The site on the oyster (Ostreidae) sulfhydryl light chain posed a mixed chemical problem. Greasy methionines and phenylalanines lay among acidic side chains and lysines, spread over helices and loops, so a binder had to cover nonpolar surface without stranding the charges beside it.

Target: MCEITDSQREDIKSAFNLFDKDNSGFIDAAELKTVLQTLKQNPTDKDVEDMIAELDKNGNKKIEYDEFEKFMADKFKSPDEAEEEMRNAFKIFDKDGSGKIDAKELRHAMKSLGETMTDGEVDEMIKAADQDSDGKVDYSEFVKIMMK

Starting antibody Fv: VH: EVQLQQSGPELVQPGASVKISCKTSGYTFKYGYMHWVKQSHGKSLEWIGGIRLRNLLTSYKQSFKDKATLTVDKSSSTAYMELNSLTSEDSAVYYCATGNLDYWGQGTLVTVSA VL: DILLTQSPAILSVSPGERVSFSCRASQSINDRLHWFQQRINGSPRLLIEYASKLVSGIPSRFSGSGSGTDFTLTINSVESEDIADYYCQQGRSNPLTFGSGTKLEIK

Co-folded model of the target and the binder:
């Protein structure tokens, strides 16, 4: 669930609205770095490029407020909240309640959480998790490795 | 295996700024959090803020919002905290910590001389 | 902000005794309470996460219990190396907050 307070939402919206001159609900992607700096963020140009790729899903060089708010909401999650959210996404695939899912299900759950890791990065993390001999992954251990 | 090595102690004058480094080694510097925590002499621990390494978004305790700036350099696996406009109230040990506060640096003593 | 109240401020015990540390939250934090040890001149060390889960590498004489607002850290049989300050920390919401600590002394 989206967990931001009304005060947090007001801060995000105020920063966005400084650059949404026609109140259209959009800003130019070129404005993203400045909006983030208004919100006390210090991204590099490379980081901004990656953020634009996530936020400008249709490639039209515009950032929609609702997508921006969803992206920024992540900054207000505590580590425990983020860990629980991820565990719950994996639990959907744990039909037998064993605490384990296969690697395909794990990759699918991560994609649904908006994670953009490469297959190689996921493979490294699966190796670090306590994978059993039948190819299943203990997703609670996997989550802990991701949150380190 | 995971190790956090902070920069050495700082003795500074009021009004100055200081930038503390926190170099990590061991596990990946990509998906967790880096936190900064203040501990004044004889006092409890106070969370300053954190940066989520996946998206580099930062969050600060309100009282530190205008005092501290958190950044990271992914290529060197190093996190930084800059403290500005130092006063004697900023004299403390400052820690970096990863994840759910499971790995901690050794601490950096900042002393602001009168 | 979620306030954590630790009591007592100081515990003074003999080696081998059982001790308990109390932490009370100003509102329910479910199981999102973590316990730390800090020895003199040392960094905090995570002992217990999520109220009761013992962290890998921590001696089994440490245990935690509670949920909601009232939490307890227990050392079953105190050893001299346990001389330290002990802090609770809530992870329910930002800002993360710590209790004021309880100092453990060995007679």

All structures and binding effects described here were computed, and none was measured. Numbering ran sequentially along each chain, not by an antibody scheme. Binder residues are labelled heavy or light, and all others belong to the target. Each mutant was built on and compared with the best design so far, the incumbent.

## Mutant 1: heavy Y27A / light G91Y

Heavy Tyr27 rested against Lys148, and the backbone of light Gly91 hydrogen-bonded to Ser78. With both swapped, the binder was predicted to bind much like the incumbent, which stayed. Heavy Ala27 still reached Lys148, and light Tyr91 lay against Asp80, which lost two hydrogen bonds to the light chain. Gains and losses may have cancelled.

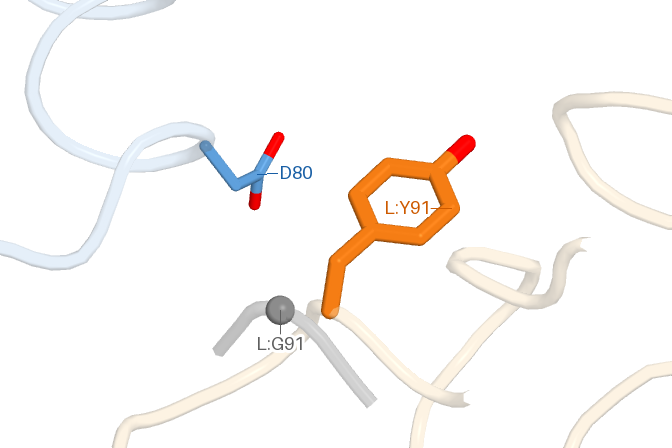
Light G91Y beside target Asp80, with the old side chain gray, the new one orange and the target blue. In every panel, a dashed line is a polar contact in that particular model; the text counts only contacts that most of the models share.

## Mutant 2: heavy K30F / light L96R

Heavy Lys30 formed a salt bridge with Glu121, and light Leu96 touched Pro79. Predicted binding worsened sharply. No reliable pose emerged, so contacts could not explain why. Removing a charge pair and putting a charge beside proline were both plausible costs.

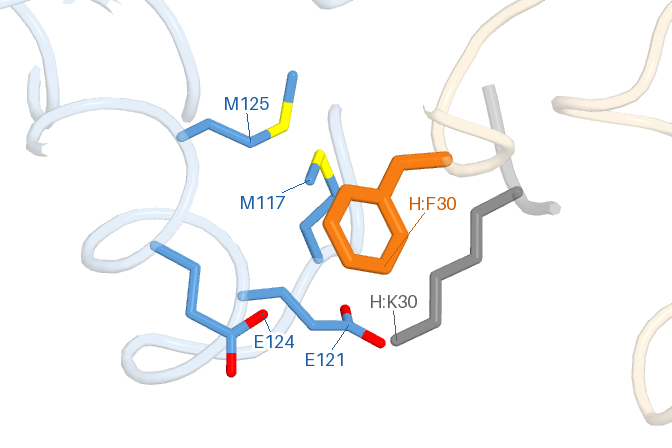
Heavy K30F with target Met117, Glu121, Glu124 and Met125.

## Mutant 3: heavy Y33W/T58Y

Heavy Tyr33 covered Pro79, Ala82 and Met147, while heavy Thr58 hydrogen-bonded to Gln41 and Lys75. The computed effect on affinity was detrimental. Heavy Trp33 covered the same three residues. Heavy Tyr58 leaned on Gln41 and Asn42 but kept only the backbone bond to Gln41. The added bulk may have fitted poorly at either position.

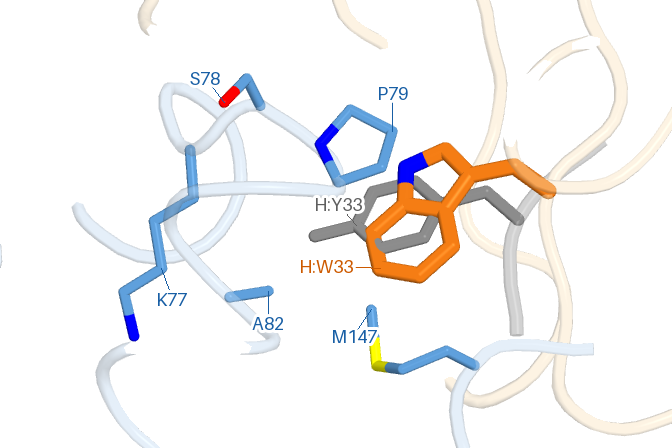
Heavy Y33W with target Pro79, Ala82 and Met147.

## Mutant 4: heavy T58P/N100H

Heavy Thr58 bonded to Gln41 and Lys75, and heavy Asn100, in CDR-H3, to Glu83. Under these edits, modelled binding was essentially unaffected, and the incumbent stayed. Heavy His100 hydrogen-bonded to both Asp80 and Glu83, while heavy Pro58 kept only a backbone bond to Lys75, perhaps an even trade.

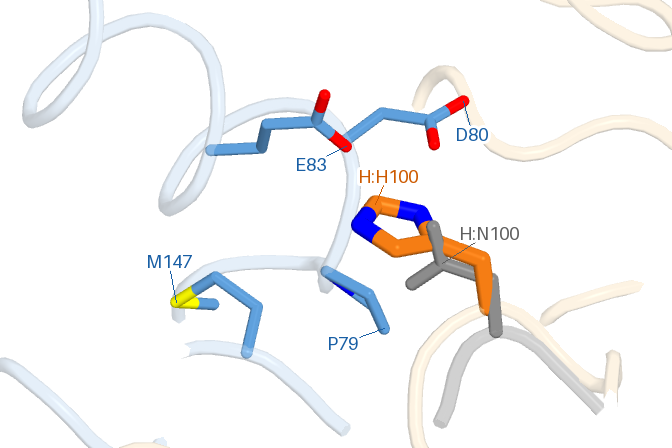
Heavy N100H with target Pro79, Asp80, Glu83 and Met147.

## Mutant 5: heavy L57K / light S93A

Heavy Leu57, in CDR-H2, nestled among Gln41, Phe71, Met72 and Lys75, whereas light Ser93 only grazed Ser78. So edited, the binder was expected to bind far less strongly. It could not be placed with confidence. A likely cause was a lysine charge forced against nonpolar side chains and Lys75.

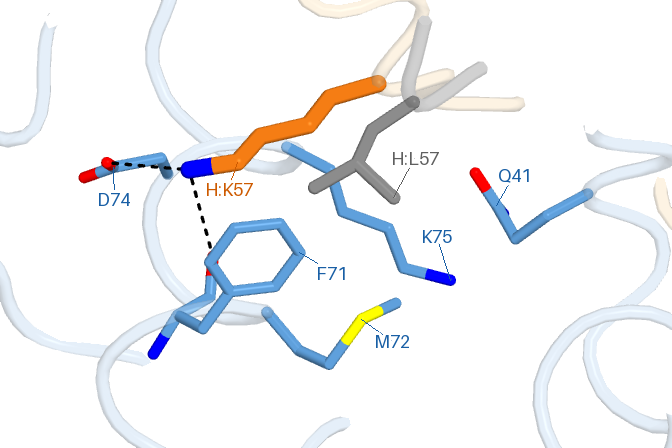
Heavy L57K with target Gln41, Phe71, Met72 and Lys75.

## Mutant 6: heavy G32E / light G91L

Both glycines made backbone hydrogen bonds, heavy Gly32 with Met146 and Lys148, and light Gly91 with Ser78. In the prediction, this mutant came out far behind the incumbent. No trustworthy complex formed. Glycine lets backbones approach closely, and the new side chains may have prevented that.

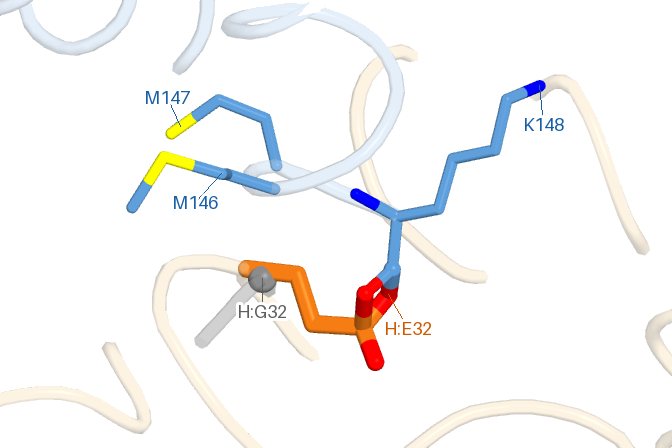
Heavy G32E with target Met146, Met147 and Lys148.

## Mutant 7: light I29V/R32K

In CDR-L1, light Ile29 had no lasting target contact, and light Arg32 lay against Asp80. The swap gave a stronger predicted binder, which became the incumbent. Light Lys32 kept the Asp80 contact and added a salt bridge to Glu84, while light Val29 remained uninvolved. The new charge pair was the likelier cause, though an indirect effect of the valine remained possible.

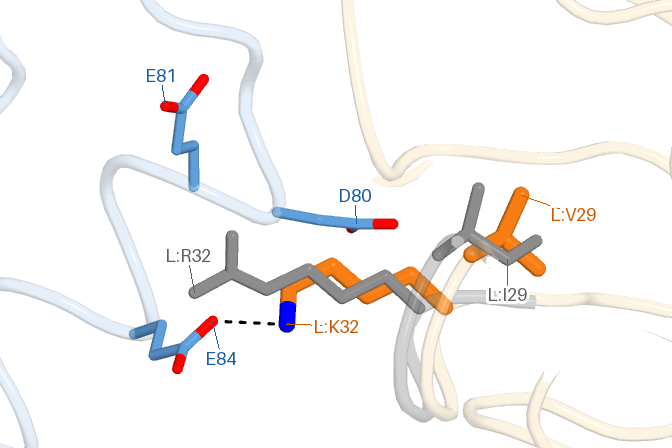
Light I29V/R32K with target Asp80, Glu81 and Glu84.

## Mutant 8: heavy Y33A / light N94R

Heavy Tyr33 sat against Pro79 and Met147, and light Asn94 against Ser78. Computed binding worsened greatly. With no dependable pose, the cause was uncertain: alanine removed an aromatic surface, and arginine may have been repelled by Lys75 and Lys77.

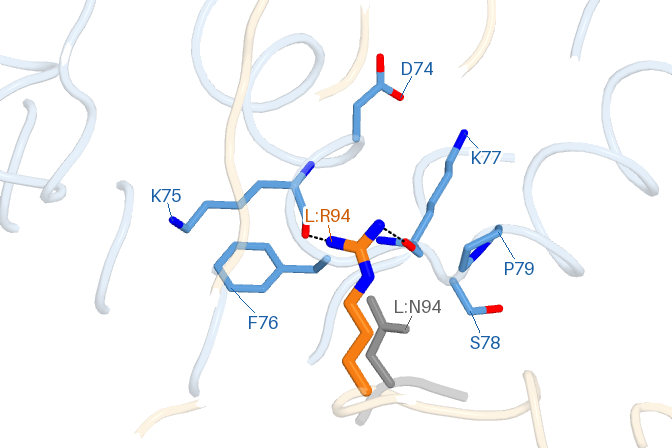
Light N94R with the target stretch from Asp74 to Pro79.

## Mutant 9: heavy R52S/G99N

Heavy Arg52 made a salt bridge with Asp74, and heavy Gly99 brushed Pro79 and Met147. The expected effect on affinity was detrimental. Heavy Ser52 made no stable contact, while heavy Asn99 hydrogen-bonded to the Met147 backbone. That bond apparently did not repay the lost charge pair.

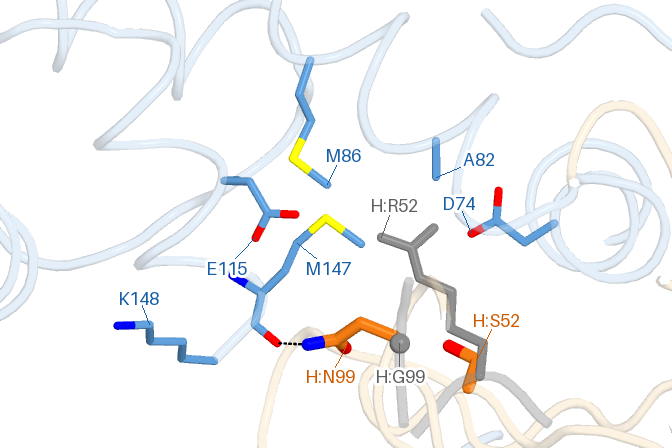
Heavy R52S/G99N with target Asp74, Glu115 and Met147.

## Mutant 10: heavy L57V / light H34Y

Heavy Leu57 filled the patch around Phe71 and Met72, and light His34 hydrogen-bonded to Asp80. Under these edits, predicted binding was much worse. No credible pose was found. Valine may have been too short for the patch, or tyrosine too large beside Asp80.

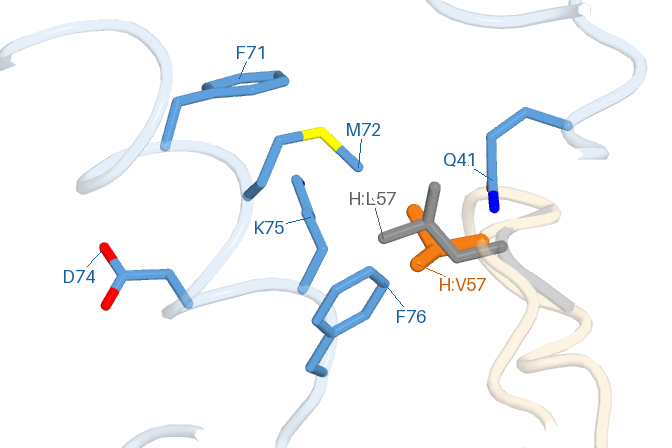
Heavy L57V with target Gln41, Phe71, Met72 and Lys75.

## Mutant 11: heavy Y27L / light G91L

Heavy Tyr27 touched Lys148 and now bonded to its backbone, and light Gly91 bonded to Ser78. The edited binder was predicted to bind less strongly. Both bonds disappeared, light Leu91 pressed on Asp80, and light Lys32 moved its salt bridge from Glu84 to Asp80. That rearrangement may have been costly, but bulk alone was a poor explanation, since light Tyr91 had been tolerated in mutant 1.

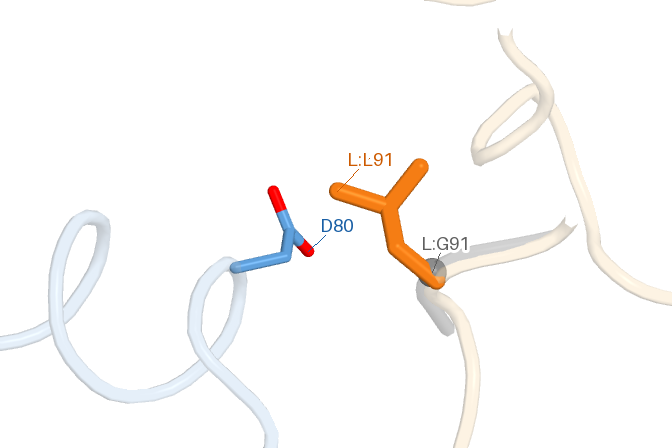
Light G91L with target Asp80.

## Mutant 12: heavy T58A/N100L

Heavy Thr58 still bonded to Gln41 and Lys75, but heavy Asn100 now only skimmed Met147. This mutant was computed to come out ahead of the incumbent and replaced it. Heavy Leu100 lay against Lys144, Met147 and Lys148, heavy Asp102 gained a salt bridge to Lys148, and heavy Ala58 kept a backbone bond to Gln41. Leucine probably suited the methionine and the hydrocarbon stems of the lysines, though neither edit was tested alone.

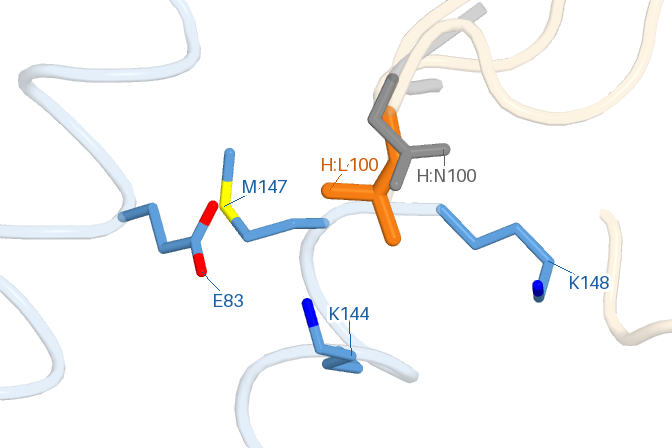
Heavy N100L with target Glu83, Lys144, Met147 and Lys148.

## Mutant 13: heavy G32A / light S93R

Heavy Gly32 paired backbone to backbone with Met146, and light Ser93 scarcely reached Ser78. Swapping them left a weaker predicted binder. Heavy Ala32 touched Lys148 but lost the Met146 bond, and heavy Tyr33 lost its backbone bond to Lys148. Light Arg93 stayed peripheral, suggesting that even a methyl group at heavy position 32 disturbed the pairing.

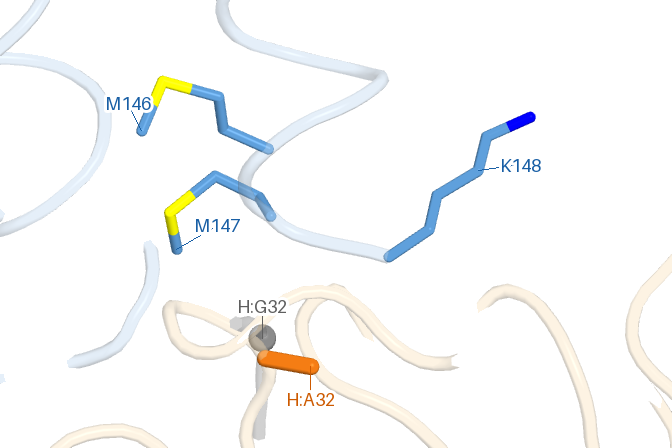
Heavy G32A with target Met146, Met147 and Lys148.

## Mutant 14: heavy L56V / light N94Y

Heavy Leu56 touched Asp47, and light Asn94, in CDR-L3, touched only Ser78. Modelled binding improved, and this mutant became the incumbent. Heavy Val56 kept the same partner, while light Tyr94 stretched along Phe76, Lys77, Ser78 and Pro79. The ring's wider coverage was the likely gain, although the valine could have contributed.

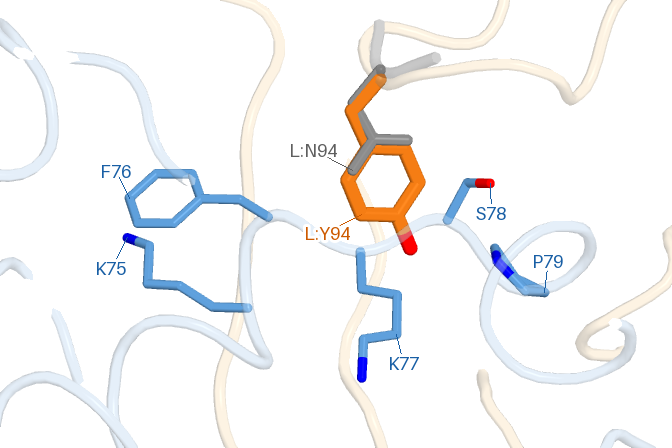
Light N94Y with the target stretch from Lys75 to Pro79.

## Mutant 15: heavy Y31S / light Y94E

Heavy Tyr31, in CDR-H1, sat among Met117, Met125 and Met146, and light Tyr94 covered Phe76 through Pro79. The predicted effect on affinity was detrimental. Heavy Ser31 held only Met146, adding a bond to its backbone, and light Glu94 made just glancing contact. Both polar replacements probably buried too little surface.

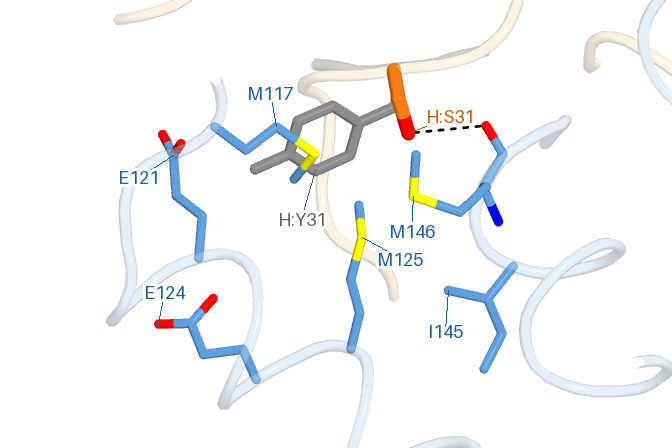
Heavy Y31S with target Met117, Met125 and Met146.

## Mutant 16: heavy Y31T/Y33P

Heavy Tyr31 occupied the methionine cluster, while heavy Tyr33 touched Pro79 and paired with the Lys148 backbone. Under these edits, computed binding was worse. Heavy Thr31 bonded to the Met146 backbone, but heavy Gly32 lost its bond there, and heavy Pro33 had no persistent contact. Losing two rings likely hurt, as did proline's lack of a backbone NH.

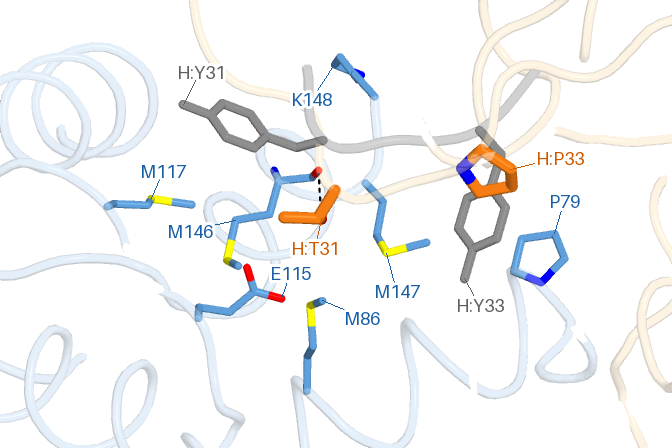
Heavy Y31T/Y33P with target Pro79, Met117, Met146 and Lys148.

## Mutant 17: heavy R54M / light Y94L

Heavy Arg54 by now only grazed Glu115, Thr116 and Met117, and light Tyr94 spanned Phe76 through Pro79. The edited binder was expected to bind about as strongly, so the incumbent stayed. Heavy Met54 remained marginal, and light Leu94 covered Phe76 through Ser78. Nonpolar bulk seemed to matter more there than the ring itself.

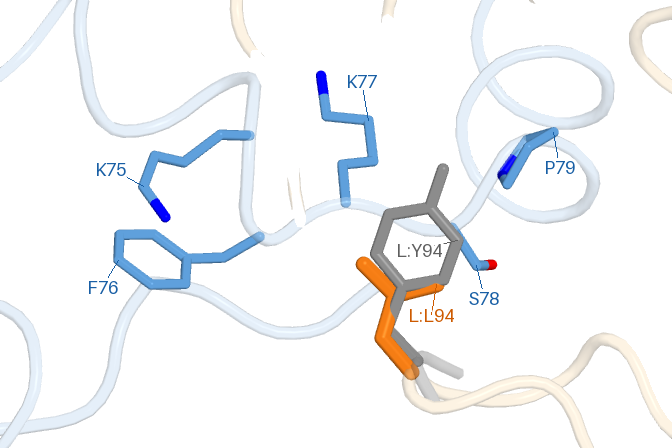
Light Y94L with the target stretch from Lys75 to Pro79.

## Final design and site preferences

Mutant 14 was the best overall, carrying heavy L56V/T58A/N100L and light I29V/R32K/N94Y. It was predicted to bind far better than the starting design, with a confidently modelled interface.

Final design: VH: EVQLQQSGPELVQPGASVKISCKTSGYTFKYGYMHWVKQSHGKSLEWIGGIRLRNVLASYKQSFKDKATLTVDKSSSTAYMELNSLTSEDSAVYYCATGLLDYWGQGTLVTVSA VL: DILLTQSPAILSVSPGERVSFSCRASQSVNDKLHWFQQRINGSPRLLIEYASKLVSGIPSRFSGSGSGTDFTLTINSVESEDIADYYCQQGRSYPLTFGSGTKLEIK

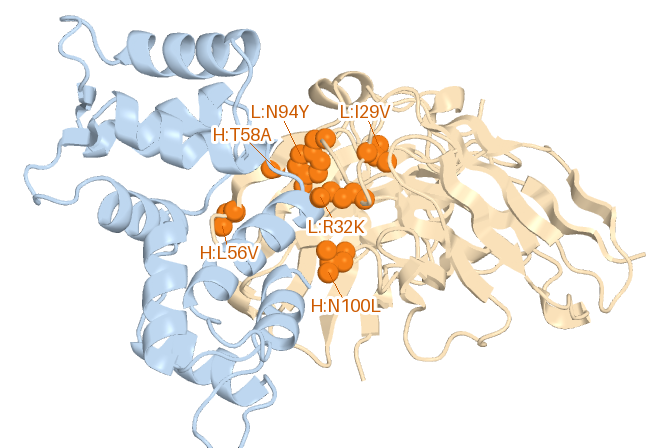
The final complex, with the target pale blue, the binder pale orange and side chains changed from the start as orange spheres.

The predictions favored large nonpolar or aromatic side chains on the greasy patches: heavy Tyr31 in the methionine cluster, heavy Tyr33 on Pro79, heavy Leu57 against Phe71 and Met72, heavy Leu100 on Met147, and tyrosine or leucine at light position 94. Around these they favored positive partners for the target's acids, notably heavy Arg52 for Asp74 and light Lys32 for Glu84. Glycine was preferred at heavy position 32, probably to allow backbone pairing with the target's C-terminus.

They disfavored mutants that gave that glycine a side chain, shortened or charged heavy Leu57, stripped the rings from heavy Tyr31 or heavy Tyr33, or put either charge at light position 94. Because every edit came paired with another, each of these preferences remained an inference.